The target was acylphosphatase, with the sequence: MSATKSVSVDFEIFGKVQGVFFRKYTQKRALNLGLGGFVMNTSKGTVVGRIEGEQKKVKDMKQWLEKTGSPKSRIDRAVFSEEKPMTQASASGNKEQKVALSKR

The starting binder was a nanobody (VHH), with the sequence: QVQLVESGGGLVQAGGSLRLSCAASGSISDVLAMGWYRQAPGKQRELVAAINDGGDTNYADSVKGRFTISRDNAKNTVYLQMNSLKPGDTAVYYCNLFDREGRILKSYWGQGTQVTVSS

Predicted starting complex, target first:
């Protein structure tokens, strides 16, 4: 039994979430929680991405994505995938992967 | 069910180029993003590049300026042009697709294609 489990979860966030620094605040929060992944805008006005890391911290991040977001955002709905375990090679891999920002 | 088929991997000398392709087929609803991950032996799978449904891209810092992701929306196919390859790019490369299926978000993965860069 592992004391700490790393998981991966995908997300899509609906609302006023583009043009409000949502991706930048998502990156900042994920870094503070020690989580990796990515975050991108979509052509449908949503924000999508993946958050990876310690399950307890992923839970905190999901709550932030659903309830808080960036200061100017309005979050109407958050959709998450099932959490998937990250069972491969975590002892030799990079434990602090940054959430990558999309660039134009 | 969605199936992803990667191709284009192989053995190449450092400084060389490869082009990976990944074609998606099956019960696809609303593809929000496609991308490439890689996993070297003993390491965690890492993002290489992603492209959203509007053509915006996201790259790992280690590949910026060398790799280019693109997609053909009509074929639900994503490409990764890999230039100036280094031995450190050696890994199994996996295609990934985000599909919104009603109120469910699903992620699909290909079987992987080996890229080996010799010095």
């Amino acid at each position: 039994m592992s004391a700490t489990k790393s998981v991966s979860v995908d997300f899509e966030i609906f609302g006023k979430v583009q043009g409000v620094f949502f991706r930048k605040y998502t990156q900042k929060r994920a870094l503070n929680l020690g989580l990796g992944g990515f975050v991108m805008n979509t052509s449908k006005g949503t924000v999508v991405g993946r958050i990876e890391g310690e399950q307890k911290k992923v839970k905190d991040m999901k709550q932030w994505l659903e309830k808080t977001g960036s200061p100017k955002s309005r979050i109407d709905r958050a959709v998450f995938s099932e959490e998937k375990p990250m069972t491969q090679a975590s002892a030799s891999g990079n434990k602090e992967q940054k959430v990558a920002l999309s660039k134009r | 069910q969605v199936q992803l088929v990667e191709s284009g991997g192989g053995l190449v000398q450092a400084g060389g180029s490869l082009r990976l392709s990944c074609a998606a087929s099956g019960s696809i609803s609303d593809v929000l993003a496609m991308g490439w991950y890689r996993q070297a032996p003993g390491k965690q799978r890492e993002l290489v590049a992603a492209i959203n449904d509007g053509g915006d891209t996201n790259y790992a810092d280690s590949v910026k300026g060398r790799f280019t992701i693109s997609r053909d929306n009509a074929k639900n196919t994503v490409y990764l042009q890999m230039n100036s390859l280094k031995p450190g790019d050696t890994a199994v490369y996996y295609c990934n697709l985000f599909d919104r299926e009603g109120r469910i978000l699903k992620s699909y993965w290909g079987q992987g294609t080996q890229v080996t860069v010799s010095s």

The site lay mainly across the target's β-strands. There the hydrophobic target residues F38, M40 and V48 sat alongside the charged D10, E12 and R50, with S43 and K44 on an adjoining loop. The nanobody met this surface with all three of its complementarity-determining regions (CDRs) and part of its framework. Residues are numbered sequentially along each chain, without an antibody numbering scheme.

Every structure and outcome described here came from computation, and none from experiment. Each candidate was made from the best design so far, called the parent, and was compared with it.

## Candidate 1

The first candidate carried four CDR3 mutations: R100→F, R103→V, L105→N and S107→H. It was predicted to bind far more loosely than the parent and was set aside.

In the parent, binder R100 formed a salt bridge with target E12, binder L105 lay against target D10 and F11, and binder S107 hydrogen-bonded to target D10 and R50. Binder R103 sat near another positive charge, target R77. The mutant could not be placed reliably on the target, so its contacts were unknown and no single mutation could be blamed.

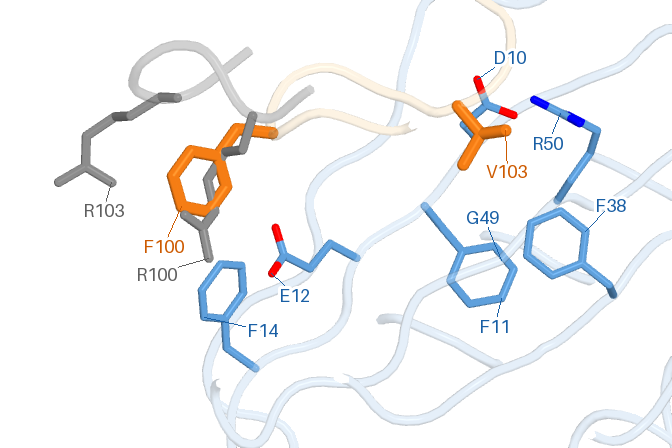
R100→F and R103→V are laid onto the parent's pose near target D10, E12, F14 and R50, with old side chains in gray, new ones in orange and target residues in blue. In every panel, a dashed line is a polar contact in that particular model; a bond that most other predictions lack is treated as absent in the text.

## Candidate 2

This candidate combined D30→L and L32→Y in CDR1, T57→Q in CDR2 and R100→W in CDR3. The set was expected to weaken binding greatly, and the parent was retained.

Binder D30 and R100 had formed salt bridges with target K44 and E12, respectively. Binder L32 had rested on target K44 and V48, while binder T57 shared a backbone hydrogen bond with target K103. Again no dependable binding geometry emerged. Removing two charge pairs while adding two large rings was a plausible cause, but the effects could not be separated.

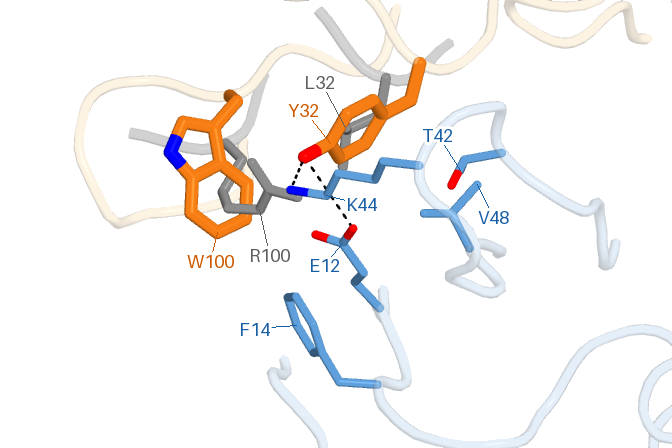
L32→Y and R100→W are shown with target E12, F14, T42, K44 and V48.

## Candidate 3

When R100→S was made alone, predicted binding got worse, and the mutation was dropped.

The long, positive arginine had reached from CDR3 to the carboxylate of target E12. Serine, short and neutral, only grazed target E12 and K44. The salt bridge between binder D53 and target K44 also disappeared, so the cost probably included a disturbance of the neighboring CDR2 contact.

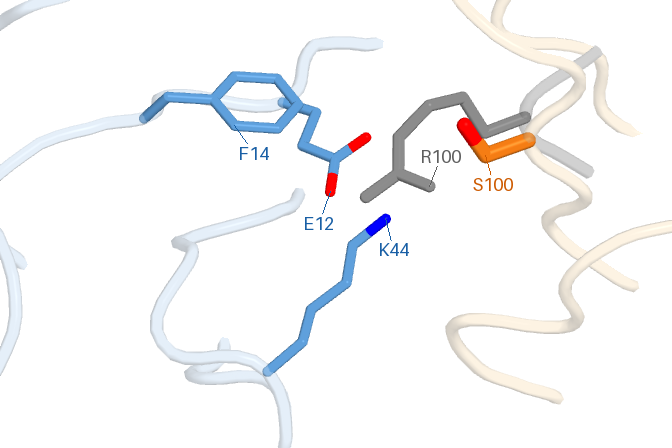
R100→S is shown with target E12, F14 and K44.

## Candidate 4

With R100→L, the modelled interface was far worse than that of the parent, which stayed in place.

Leucine offered hydrocarbon like that of the arginine stem, but nothing to pair with target E12. No trustworthy arrangement of the complex was obtained. Since one substitution here could do so much harm, the loss of R100 may also have contributed to the results of candidates 1 and 2.

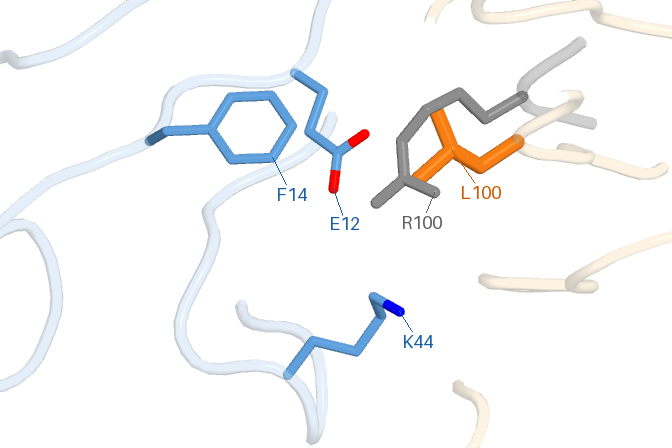
R100→L is shown beside target E12, F14 and K44.

## Candidate 5

The computed effect of D56→S, in CDR2, was neutral for binding, and the parent was kept.

The aspartate had formed a salt bridge with target R104, the last residue of the chain. Serine still lay against that arginine, without the charge pairing. Salt bridges to exposed, mobile chain ends often contribute little, which may explain why this one was so easily given up.

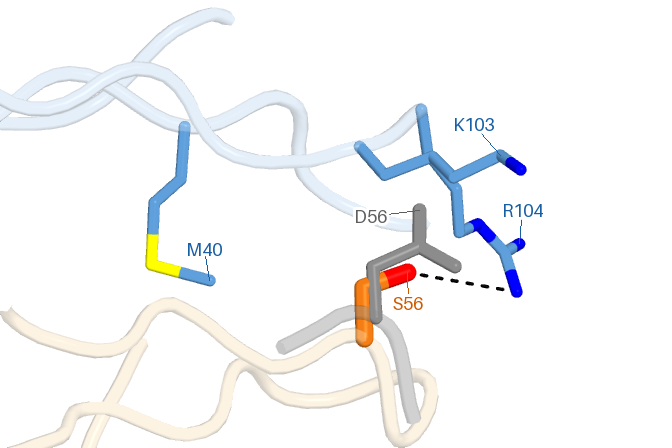
D56→S is shown with target M40, K103 and R104.

## Candidate 6

The CDR3 mutation S107→K severely undermined the predicted interaction and was discarded.

The small serine had hydrogen-bonded to both acidic D10 and basic R50 on the target, a role that suits a hydroxyl able to donate and accept. Lysine might have paired with target D10, but it would also have brought bulk and positive charge toward target R50. This remained an inference, because the mutant's position on the target was uncertain.

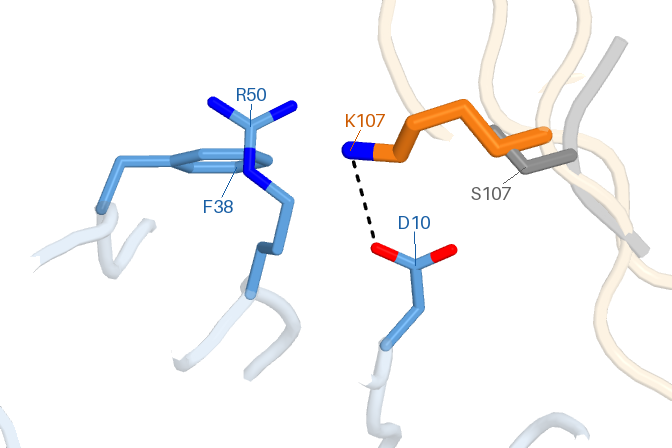
S107→K is shown with target D10, F38 and R50.

## Candidate 7

A33→V, in CDR1, gave a binder predicted to be far tighter than the parent. It became the new parent.

Alanine had made no lasting contact with the target. Valine, with two more methyl groups, reached target F38 and M40, although binder L32 lost its contact with target V48. The likely explanation was that valine filled unused space over a hydrophobic patch, burying nonpolar surface with a side chain that had little flexibility to lose.

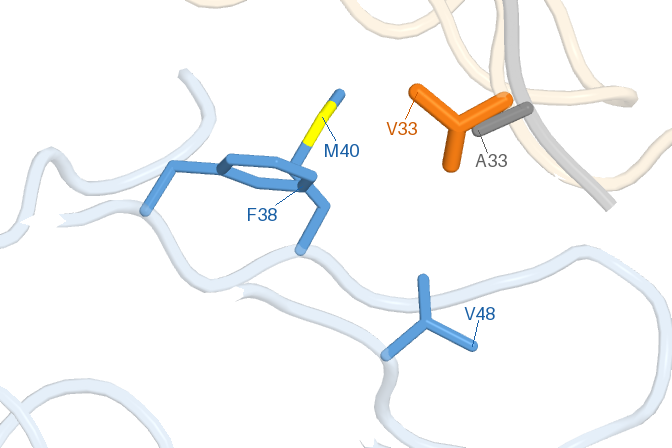
A33→V is shown with target F38, M40 and V48.

## Candidate 8

R100→N was expected to weaken binding relative to the new parent, and it was not kept.

Asparagine retained a link to target E12, but as a hydrogen bond from a neutral amide in place of a salt bridge. As with serine, binder D53 also lost its salt bridge to target K44. A polar contact alone apparently could not replace the charge and reach of arginine.

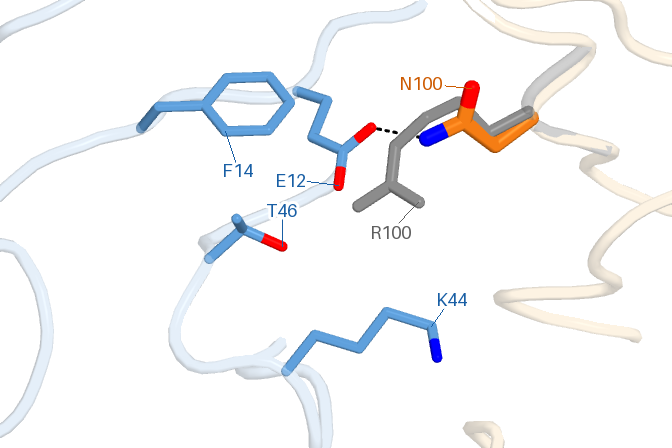
R100→N is shown with target E12, F14, K44 and T46.

## Candidate 9

In the case of Y59→S, in CDR2, modelled binding stayed about where it was, and the parent was unchanged.

Neither tyrosine nor serine made a persistent contact with the target. Even the removal of a whole aromatic ring had little effect, presumably because this side chain, although in a CDR, was not part of the binding surface.

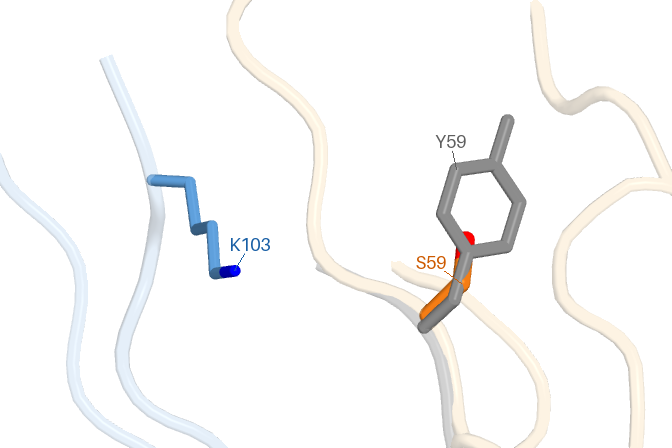
Y59→S is shown with target K103.

## Candidate 10

For D30→Q, the computed interface was about equal to that of the parent, so D30 stayed.

This CDR1 aspartate had formed a salt bridge with target K44, whereas glutamine simply rested against the lysine. In the parent, target K44 had a second acidic partner in binder D53, which may have made the charge at position 30 dispensable.

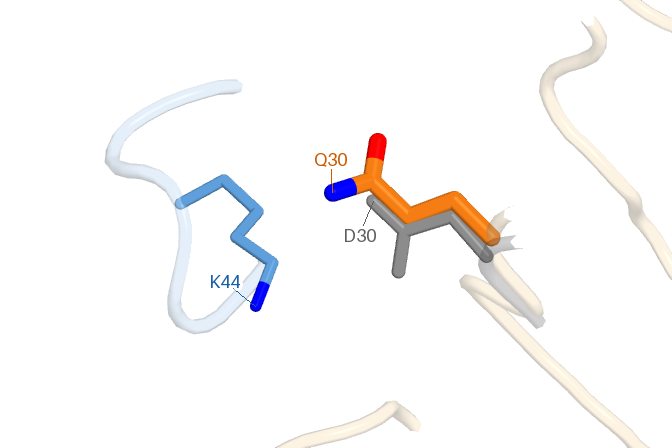
D30→Q is shown with target K44.

## Candidate 11

The predicted effect of R100→V was unfavorable for binding, and the candidate was rejected.

Valine made only glancing contact with target E12, where arginine had formed a salt bridge. Binder D53 again lost its salt bridge to target K44, and binder D56 came away from target R104. A new contact between binder L32 and target K44 evidently did not compensate. The contacts did not explain why valine cost less than leucine had in the earlier parent.

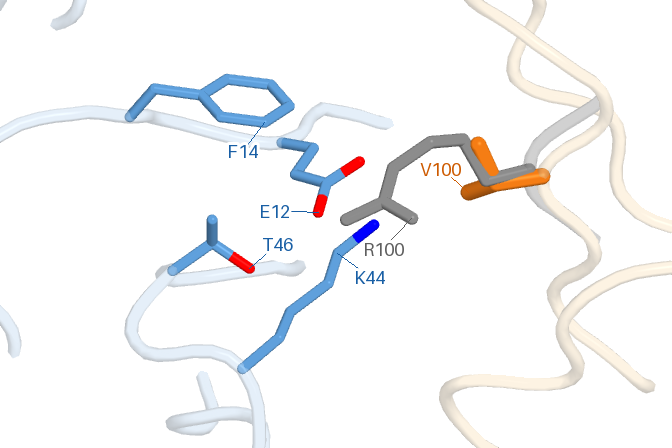
R100→V is shown with target E12, F14, K44 and T46.

## Candidate 12

F98→I, in CDR3, reinforced the modelled interaction and was carried forward together with A33→V.

Phenylalanine had lain against target D10, F38 and G49. Isoleucine kept the first two and exchanged target G49 for V48. Nearby, binder L32 gained contacts with target E12 and V48, and binder V33 also reached V48, while binder D56 lost touch with target R104. The smaller, branched side chain probably let CDR1 settle more closely onto the strands while keeping the position hydrophobic.

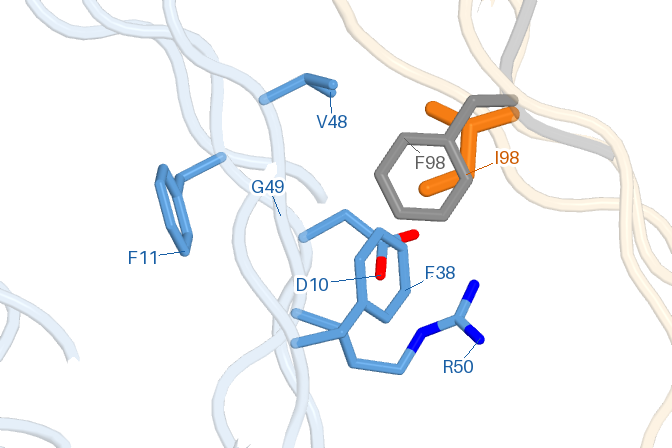
F98→I is shown with target D10, F38, V48, G49 and R50.

## Candidate 13

With L105→F, the binder was predicted to be far looser than the parent, and leucine was retained.

This CDR3 leucine had covered target D10, F11, E12, V79 and S81. Phenylalanine kept most of these, trading target S81 for V48. Elsewhere, however, binder L32 lost target E12 and V48, and binder I98 lost target F38. The larger, rigid ring seemed to find room only by disrupting its neighbors' packing.

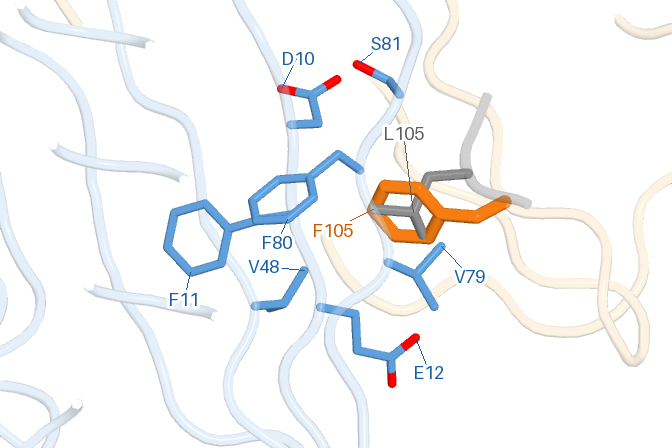
L105→F is shown with target D10, F11, E12, V48, V79 and S81.

## Candidate 14

D30→N was expected to leave binding much as it was, and it was not adopted.

Asparagine is close to aspartate in shape but has no charge. The salt bridge with target K44 gave way to a faint contact, and binder L105 lost touch with target V79. Like the glutamine variant, this suggested that the charge pair at position 30 contributed little.

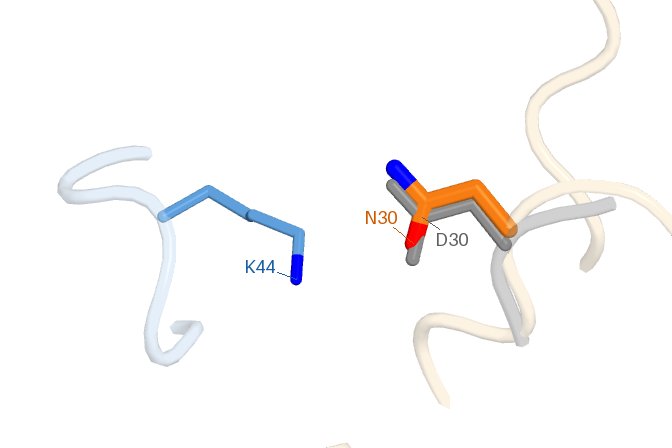
D30→N is shown beside target K44.

## Candidate 15

When it came to R103→G, in CDR3, predicted binding stayed near its previous level, and the parent remained.

Glycine removed the positive charge near target R77 and only brushed target V79. Binder D56 regained contact with target R104, and binder N58 formed a hydrogen bond to target S102. These changes brought no clear benefit, so any repulsion between the two arginines had probably been weak.

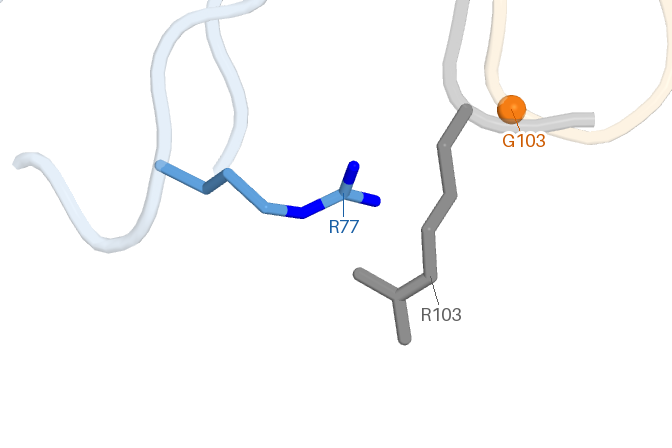
R103→G is shown with target R77.

## Candidate 16

This candidate combined M34→A in CDR1, D56→Q and N58→L in CDR2, and R103→G in CDR3. Its interface was predicted to be better than that of the parent, and all four mutations were carried forward.

Binder N58 had packed against target M40, and leucine extended that contact to target K98 and V99. Binder V33 also regained target M40. Position 34 made no steady contact before or after. Position 56 stayed marginal, grazing target M40 and, as glutamine, target K103 as well. Binder G103 again removed the charge near target R77 and brushed target V79.

Leucine suited the nonpolar surfaces of methionine, valine and a lysine stem, making it a plausible contributor. It was never tested alone, however, so the gain could be assigned only to the group.

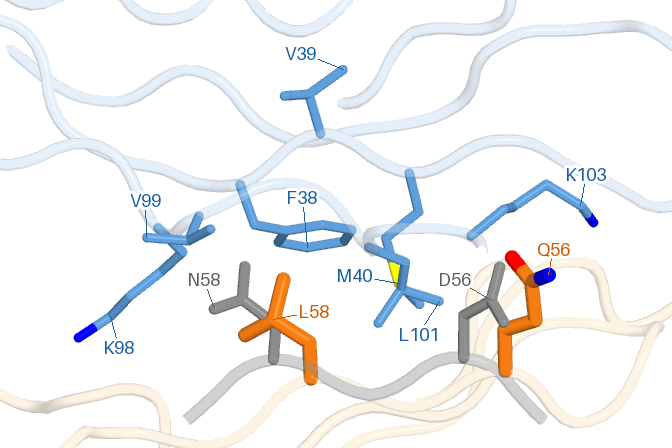
N58→L and D56→Q are shown with target M40, K98, V99, L101 and K103.

## Candidate 17

The computed effect of L105→R was unfavorable for binding, and the mutation was dropped.

Arginine formed a salt bridge with target E12 and stayed against target V79, but gave up leucine's contacts with target D10, F11 and S81. Binder R100 lost its packing against target F14, and binder L58 shifted from target K98 to L101 and S102. Target E12 already had a partner in binder R100, so a second positive charge probably added too little to repay the lost packing.

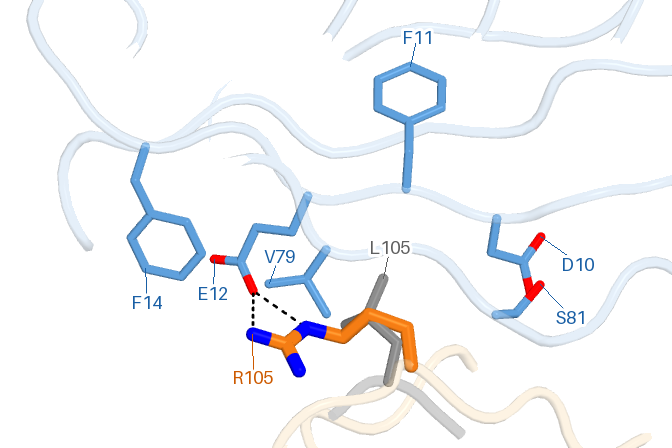
L105→R is shown with target D10, F11, E12, F14, V79 and S81.

## Candidate 18

D53→S in CDR2 was combined with N96→W, R100→Q and L105→I in CDR3. Together they undermined the predicted interaction, and the parent was kept.

Binder S53 retained a hydrogen bond to target S43, but lost aspartate's bond to the backbone of that residue, its packing on the target and its salt bridge with target K44. Binder W96 replaced a hydrogen bond to target R50 with packing against target F38 and R50. Binder Q100 reduced the salt bridge with target E12 to a hydrogen bond and left target F14, while binder I105 exchanged target E12 for F80.

Binder Y37, S107 and W109 gained contacts with target E52, K84 and R50, respectively, but binder V33, L58 and I98 each lost some packing. The result agreed with the earlier replacements of R100, although no mutation was isolated.

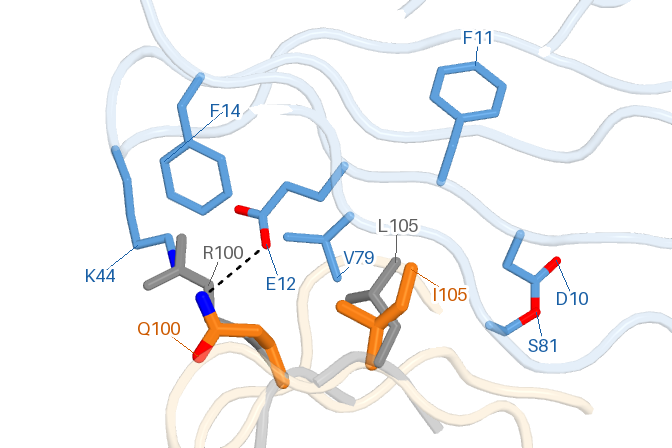
L105→I and R100→Q are shown with target D10, F11, E12, F14, K44, V79 and S81.

## The final design

Candidate 16 was the best design overall and was predicted to bind far better than the starting nanobody. It carried A33→V, M34→A, D56→Q, N58→L, F98→I and R103→G, and its interface was modelled with confidence.

Its sequence was: QVQLVESGGGLVQAGGSLRLSCAASGSISDVLVAGWYRQAPGKQRELVAAINDGGQTLYADSVKGRFTISRDNAKNTVYLQMNSLKPGDTAVYYCNLIDREGGILKSYWGQGTQVTVSS

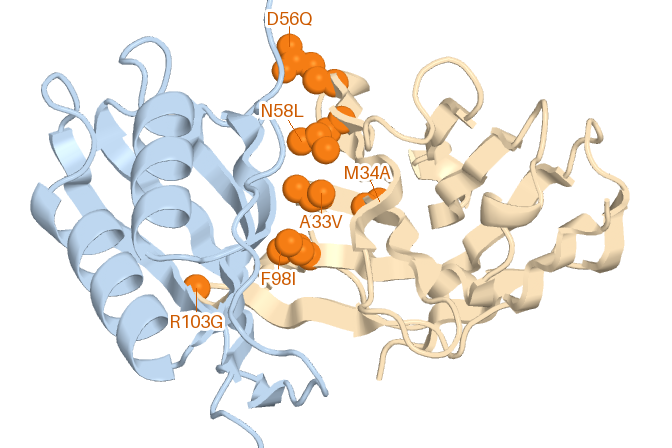
The whole final complex is shown with the target in pale blue, the binder in pale orange and the side chains that differ from the start as orange spheres.

## What the target favored

The predictions favored medium-sized aliphatic side chains over the target's strands. Valine at binder position 33 covered target F38, M40 and V48, isoleucine at 98 lay on target D10 and F38, and leucine at 105 spanned target D10, F11, E12, V79 and S81. Leucine at binder position 58 fitted the same pattern, although its support came only from a combined mutation.

Around this packing, the predictions favored arginine at binder position 100, paired with target E12, and serine at 107, bridging target D10 and R50. The best design also kept binder D53 against target S43 and K44, and binder N96 against target R50, though neither was tested alone. Binder positions 30, 56, 59 and 103 tolerated the single substitutions tried, so not every salt bridge or CDR residue needed to be preserved.

The changes to avoid, according to the predictions, were replacing binder R100 with a neutral side chain, putting lysine at 107, and exchanging L105 for a bulky ring or a positive charge.